The target was a PAS domain-containing protein from Parvibaculaceae.

Target sequence: MTKTRAARDLLAYWYRLSAGRQAPRRDEIEPRDIKRHLPEMFILELERPGVFTFRLAGTALCANYGFELRNEEFSSLWHGESRVTVTSLLERVVGNAEPVLVEFAAESMRERNVRFELLLLPLAASNGRLSRVLGCVAPLEDPFWLGTDPIVRQWTETIEVLDAEEGETIPMTERVELDVEDNPHAPPAIAFREVRPYLRLVKTDN

Starting minibinder sequence: MEFEFSEEEPSYEELAEIVRELIKLIKENMKDSEDDDDARFLVKAAKEKLDEGDPEAVGFLYYLYDVYIELENQ

Structure prediction before any mutation:
């Protein structure tokens, strides 16, 4: 089961919207229904085989990395073998309509550590194909630096594939537990971005 | 109205006005297409936070800007 409130609430919401289908449609997701978790949520789109990109990412999630994630490739956040692992998980999520829970570890630019819970849920695009992913990322801890000291490396620790049908005991039959593959010498999966200048609204000719 | 970038940090009130203007501009430039579902979601989320007086409303600023620029360039 889920460990964070964000993952618990989003998973329950997803099950309700699915209403016996494999997944809800993207357009059935309403921000009012999940407003407490908007800062931690995201939407991915399958652009082409093996490539999932952020369509939306919450402000807290983006702050964890120090840049806007929109249009970034999801796999680019992941270090070492975890890049391949998360790509395979996403293909499984959309291919089999299977919710997935991940616990992952992250390291900041200043070499501080935090663990997160990641939820991945399939969504149907408007044409009925399962080609979108609804997810959230929530910390399992509460470090003071999160949001100000950007994460530059992260890797999977545990993976749970959930039964899409709620109301049964969720079998752990495809729980894939990967050893933490800490490659301390590998380059960061994400380059730290420079701070953007501030946007201002300027009047034009009257 | 036009947008520009500055190195001076705006006040919350200035940011909220920018968010409000971006919502207006996005709504004026949206089309009834399936590709606009994310823009509609973003606008709904940002407007709800503004109407509630929630300071998190300004967290949507750059997403709204990017969406507006993409719509304007269509």

Every structure and binding outcome here was predicted by computation, and none was measured.

## Round 1: E2->S

Binder E2 paired its strand backbone with target V202 and rested against T204. E2->S was expected to leave binding as it was, so the parent sequence stood. Serine kept the backbone hydrogen bond but lost T204, and binder D66 lost its salt bridge to target R196. The backbone pairing probably mattered more here than the side chain.

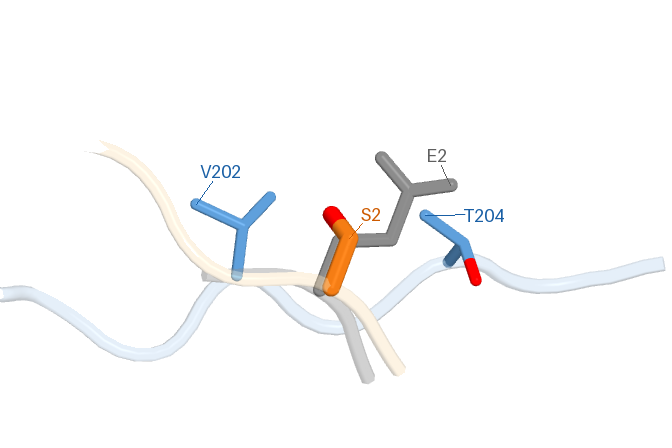
E2->S beside target V202 and T204, with the old side chain in gray, the new one in orange and target residues in blue. Throughout, dashed lines are the polar contacts of just the one model drawn; only those that persist from model to model count as bonds in the text.

## Round 2: I18->A

I18, in the binder's first helix, lay against target L199 and R200. In this binder, I18->A did not alter predicted binding and was not kept. Alanine lost both contacts and only grazed target L201, while binder E8 traded its backbone hydrogen bond to R200 for a salt bridge. The isoleucine's packing appeared dispensable.

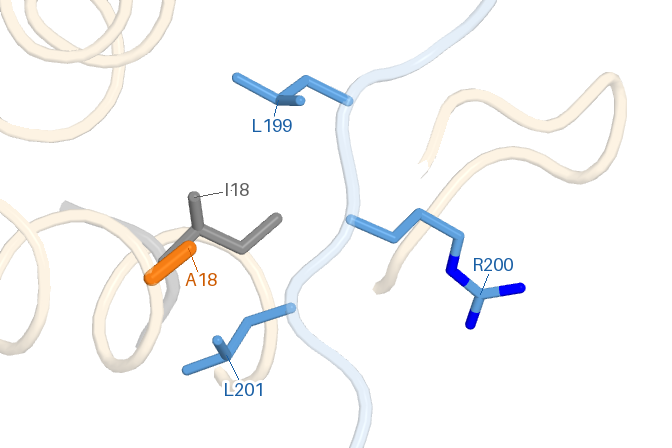
I18->A with target L199, R200 and L201.

## Round 3: E2->A/F5->M

Both changes fell in the binder's strand, where E2 contacted target V202 and T204, and F5 covered target P197 and L199. With the parent sequence as the baseline, E2->A/F5->M kept computed affinity level and was set aside. Alanine preserved the backbone bond to V202, and methionine reached both of the ring's partners, suggesting that a flexible hydrophobic chain could stand in for phenylalanine.

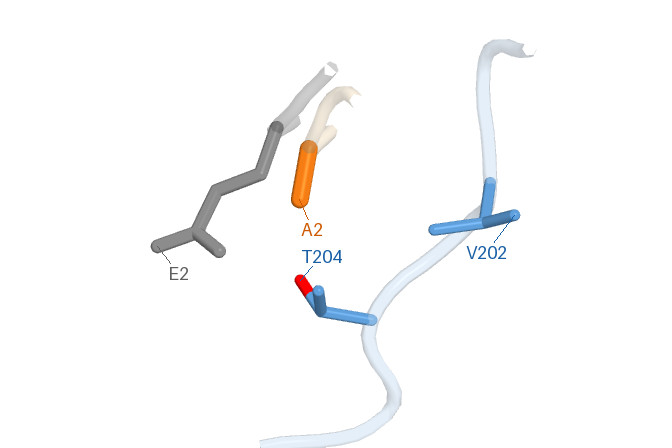
E2->A with target V202 and T204.

## Round 4: F60->H

F60, in the binder's third helix, only brushed target T59. Versus the parent sequence, F60->H was predicted to bind equally well, and it was not adopted. Histidine made the same glancing contact, so the more polar ring presumably had little to gain or lose at the interface.

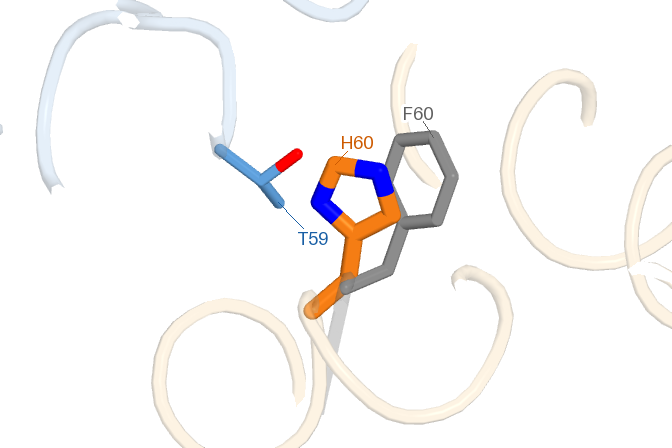
F60->H beside target T59.

## Round 5: E4->D

Binder E4 shared a backbone hydrogen bond with target R200 and leaned on V202. Against the parent sequence, E4->D was predicted to leave binding unchanged and went no further. The shorter aspartate held the backbone bond but no longer reached V202. Binder E8, P10 and E14 also lost contacts with R200, which suggested that these were secondary to the strand pairing.

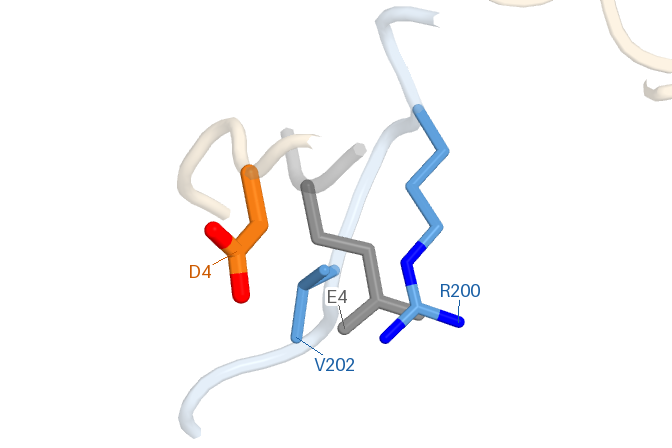
E4->D with target R200 and V202.

## Round 6: E17->L

E17, on the binder's first helix, had no consistent contact with the target. E17->L was expected to leave binding where it stood, and the parent sequence was retained. Leucine just skimmed target L201, probably burying too little hydrophobic surface to matter.

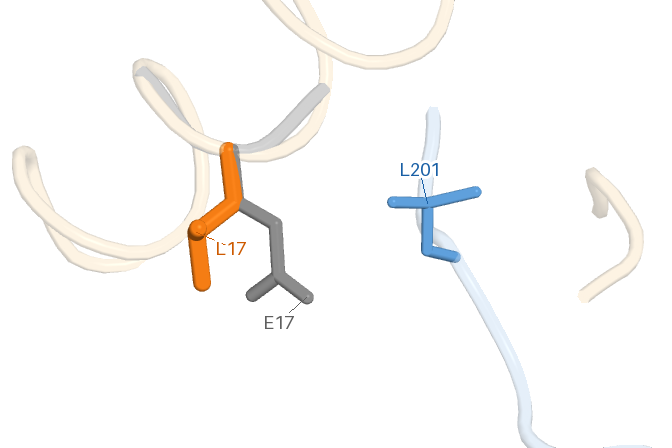
E17->L near target L201.

## Round 7: E14->R

E14->R reversed the charge of a first-helix binder residue that formed a salt bridge with target R200. In this binder, the change did not alter modelled binding and was left behind. Arginine lost the bridge and made only faint contact with target L201. Binder E4 picked up a salt bridge to R200, which may have compensated.

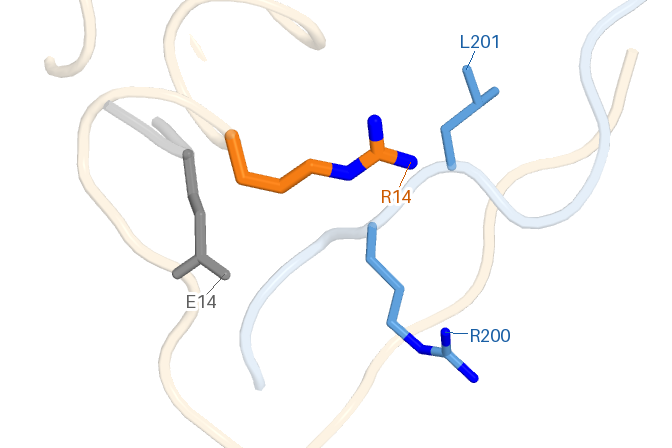
E14->R with target R200 and L201.

## Round 8: E8->K/I18->A

The backbone of binder loop residue E8 hydrogen-bonded to target R200, while binder I18 sat against target L199 and R200. Relative to the parent sequence, E8->K/I18->A held predicted affinity at baseline, and neither change was kept. Lysine lay along R200 despite their like charges, and alanine again grazed target L201. Solvent around the loop may have softened the repulsion.

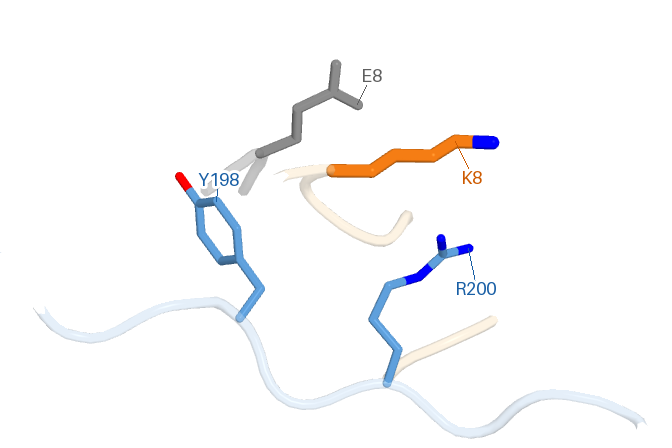
E8->K with target Y198 and R200.

## Round 9: M1->Y/A45->M

M1, at the binder's tip, touched target L201 and K203, and A45, in its second helix, sat against target P31. Versus the parent sequence, M1->Y/A45->M was predicted to bind worse and was dropped. The complex could not be placed reliably, so there were no new contacts to read. Methionine might have crowded P31, but neither change was tried alone.

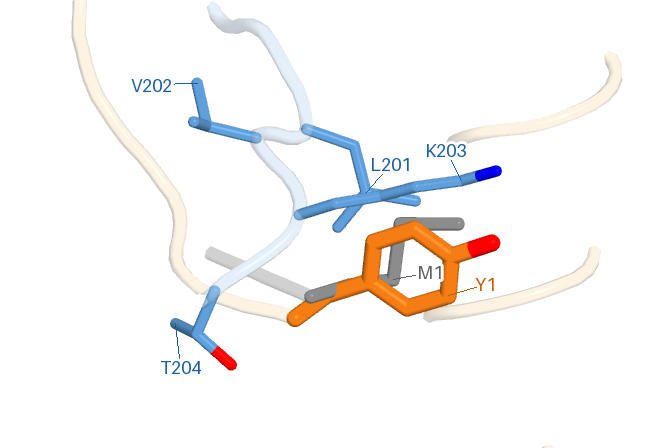
M1->Y with target L201, V202, K203 and T204.

## Round 10: E4->I/E21->M

Binder E4 paired with target R200 and touched V202, while binder E21, in the first helix, rested on target L201. Against the parent sequence, E4->I/E21->M was predicted to give an equivalent binder and was not carried forward. Isoleucine kept the old contacts and added packing against R200, and methionine stayed on L201. The glutamates' aliphatic stems may already have supplied the useful packing.

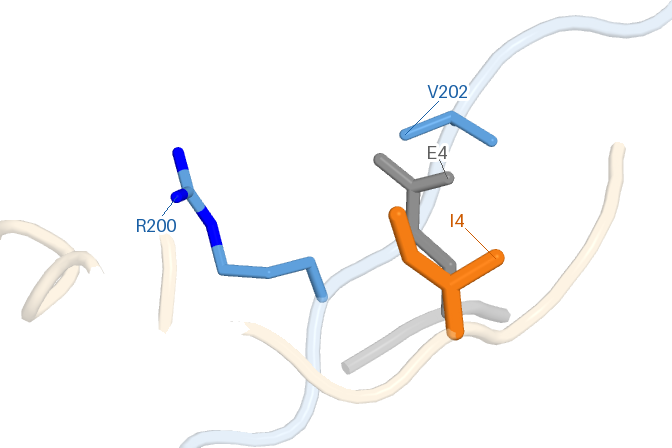
E4->I with target R200 and V202.

## Round 11: S33->H/E48->M

Binder S33 lay in a loop with no regular target partner, whereas E48, in the second helix, packed against target R32 and formed a salt bridge with it. S33->H/E48->M was expected to improve binding, and it became the parent sequence.

Histidine found no stable partner either, and neighbouring binder E34 lost contact with target S126. Methionine gave up the salt bridge but spread across target P31, R32 and K35. A proline ring and the stems of basic residues offer considerable nonpolar surface, making M48 the likelier contributor, although the two changes were never separated.

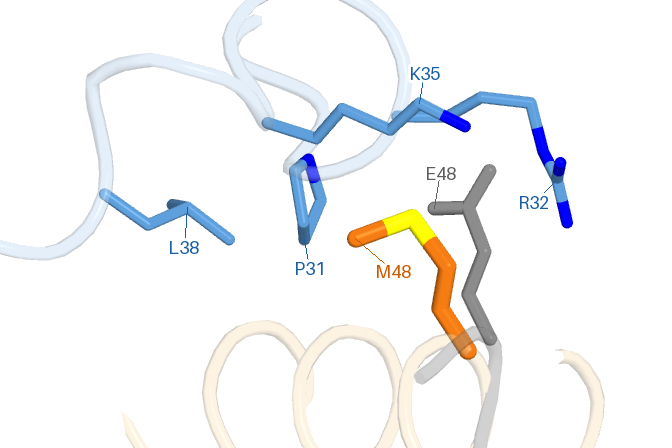
E48->M with target P31, R32, K35 and L38.

## Round 12: E17->R/E70->K

Binder E17 now lightly touched target L201, and binder E70, in the third helix, formed a salt bridge with target R70. In this binder, E17->R/E70->K reduced predicted binding and was discarded. Arginine remained marginal at L201, while lysine made no lasting target contact. Losing the acid opposite R70 was a plausible cause, but the change at 17 and contact shifts elsewhere could have contributed.

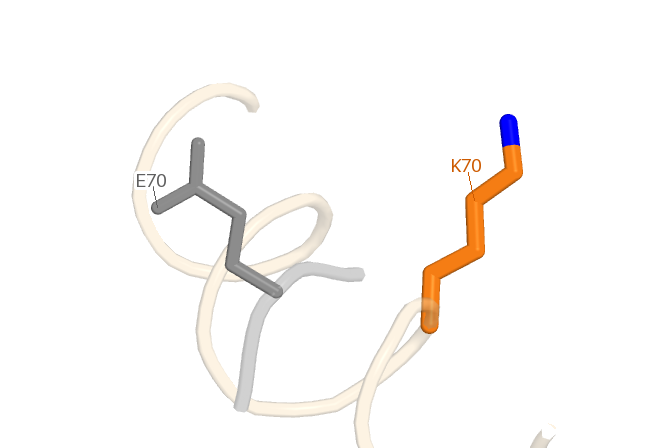
E70->K, with the old binder laid onto the new pose and no target residue close enough to draw.

## Round 13: M48->F/Y65->N

Binder M48 covered target P31, R32 and K35, and binder Y65, in the third helix, leaned on target L199. With the parent sequence as the baseline, M48->F/Y65->N lowered computed affinity and was not kept. Phenylalanine retained R32 and K35 but missed P31, and asparagine lost L199. Both sites gave up nonpolar contact, so either could have been responsible.

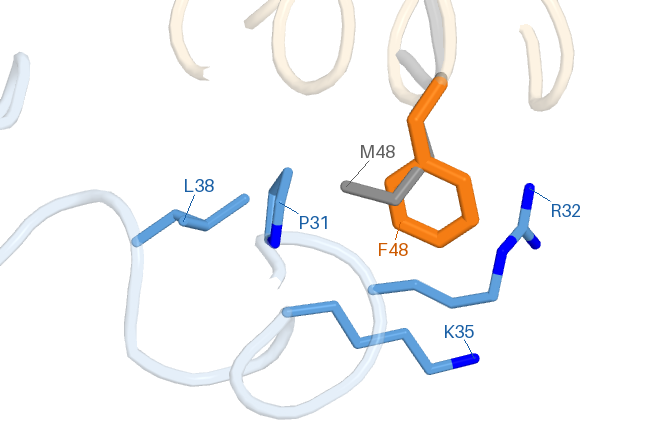
M48->F with target P31, R32, K35 and L38.

## Round 14: L42->F

L42, in the binder's second helix, made only light contact with target L56. Versus the parent sequence, L42->F was predicted to bind far worse, so leucine stayed. No trustworthy pose emerged, leaving no contacts to explain the drop. One possibility was that the rigid ring did not fit and displaced the helix.

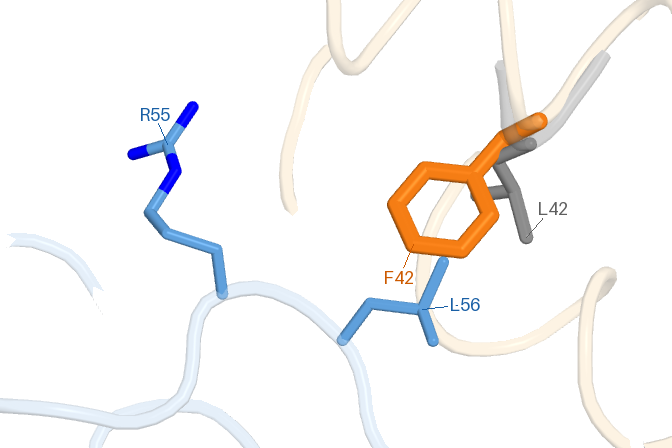
L42->F with target R55 and L56.

## Round 15: F5->S

F5 extended from the binder's strand over target P197 and L199. Against the parent sequence, F5->S was predicted to make a poorer binder and was dropped. Serine touched only P197, and binder F3 also came off L199. Since methionine had been tolerated in round 3, the position seemed to need hydrophobic reach, with or without a ring.

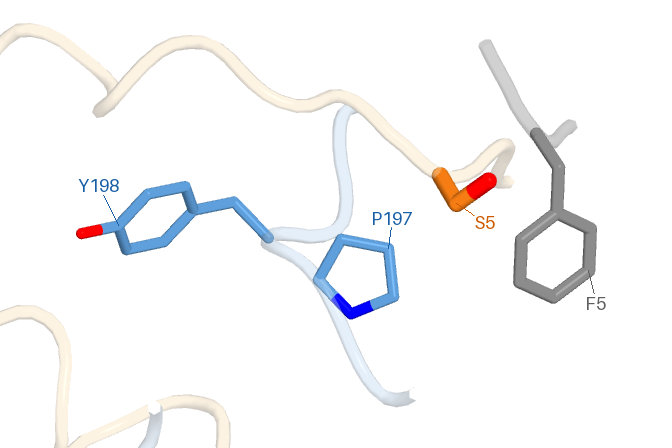
F5->S with target P197 and Y198, the old binder laid onto the new pose.

## Round 16: F3->Y

F3, on the same face of the binder's strand, packed against target L199 and L201. F3->Y was expected to weaken binding and was not adopted. Tyrosine kept both leucine contacts, though losses elsewhere included the salt bridge from binder E70 to target R70. The local contacts did not explain the result, but a hydroxyl may have been costly in such nonpolar surroundings.

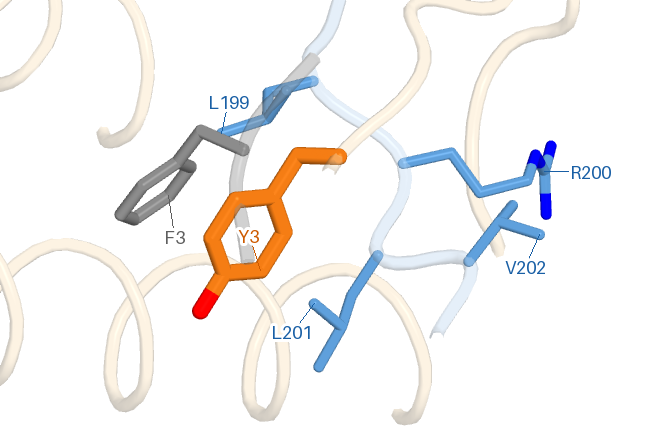
F3->Y with target L199, R200, L201 and V202.

## Round 17: Y63->L

Y63, in the binder's third helix, hydrogen-bonded to the backbone of target R55 and lay against L56 and R70. In this binder, Y63->L boosted predicted binding and entered the parent sequence.

Leucine kept only the R70 contact. Elsewhere, binder K49 gained a hydrogen bond to the backbone of target K35, and binder Y62 settled against target E68. The smaller side chain may have let the helices seat better, and the tyrosine's hydrogen bond may not have repaid the cost of stripping water from its hydroxyl.

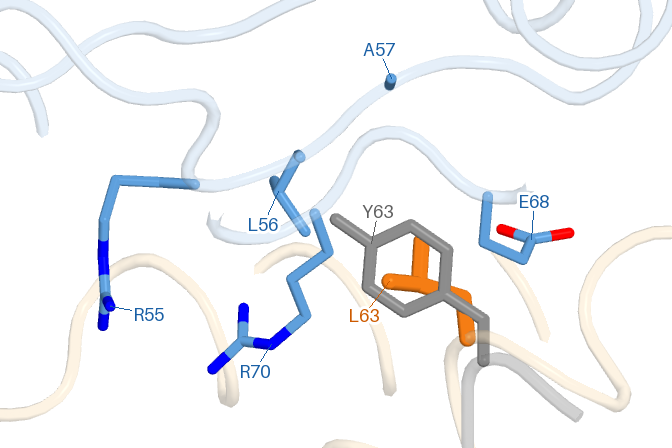
Y63->L with target R55, L56, A57, E68 and R70.

## Round 18: D38->Y

D38, in the binder's second helix, formed salt bridges with target R26, R55 and R132 and packed against R55 and L56. Relative to the parent sequence, D38->Y sharply lowered predicted affinity and was discarded. Tyrosine touched those same residues plus target I43 and hydrogen-bonded to R132, but the salt bridges were gone. The arginine cluster apparently needed a negative charge here, and neither the extra packing nor a new bridge from binder D37 to R26 made up for it.

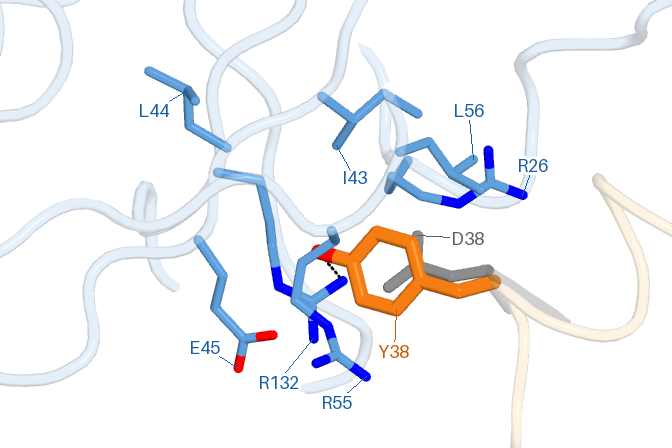
D38->Y with target R26, I43, L44, E45, R55, L56 and R132.

## The final design

The best design carried S33->H/E48->M/Y63->L. It was predicted to bind far better than the starting minibinder, and its interface was modelled with confidence.

Final sequence: MEFEFSEEEPSYEELAEIVRELIKLIKENMKDHEDDDDARFLVKAAKMKLDEGDPEAVGFLYLLYDVYIELENQ

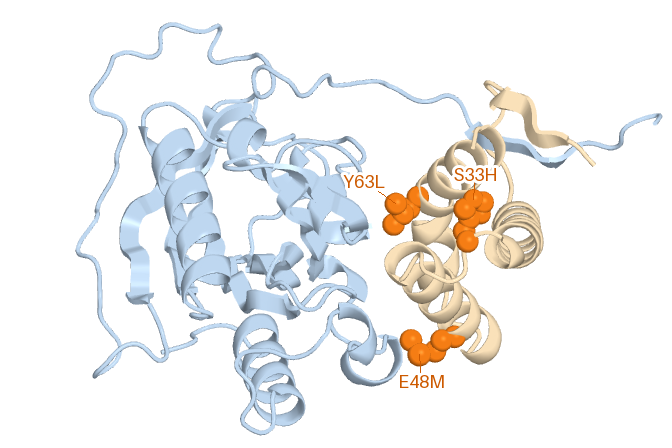
The whole final complex, with the target in pale blue, the binder in pale orange and the side chains that differ from the start as orange spheres.

## What this target wants from a binder

The predictions favored a binder strand whose positions 2, 4 and 6 paired with the backbone of target V202, R200 and Y198. Side chains at 2 and 4 could vary, whereas those facing target P197, L199 and L201 did best when large and nonpolar: phenylalanine at 3, and phenylalanine or methionine at 5. Binder L61, Y62 and Y65 also gathered around L199, though none was tested alone. Single changes in the first helix made little difference.

On the binder's second helix, the predictions favored aspartate at 38 facing target R26, R55 and R132, and leucine at 42. Methionine at 48 probably suited the surface of target P31, R32 and K35, although it arrived together with H33. Binder F41 packed broadly against the target but was never varied. On the third helix, leucine was preferred to tyrosine at 63, and an acid at 70 seemed worth keeping opposite target R70.

The changes to avoid most, by predicted binding, were tyrosine at 38 and phenylalanine at 42, followed by serine at 5 and tyrosine at 3. The kind of contact seemed to matter more than the amount, since the binder gained predicted affinity when position 63 touched less of the target and lost it when position 38 traded charge pairing for broader packing.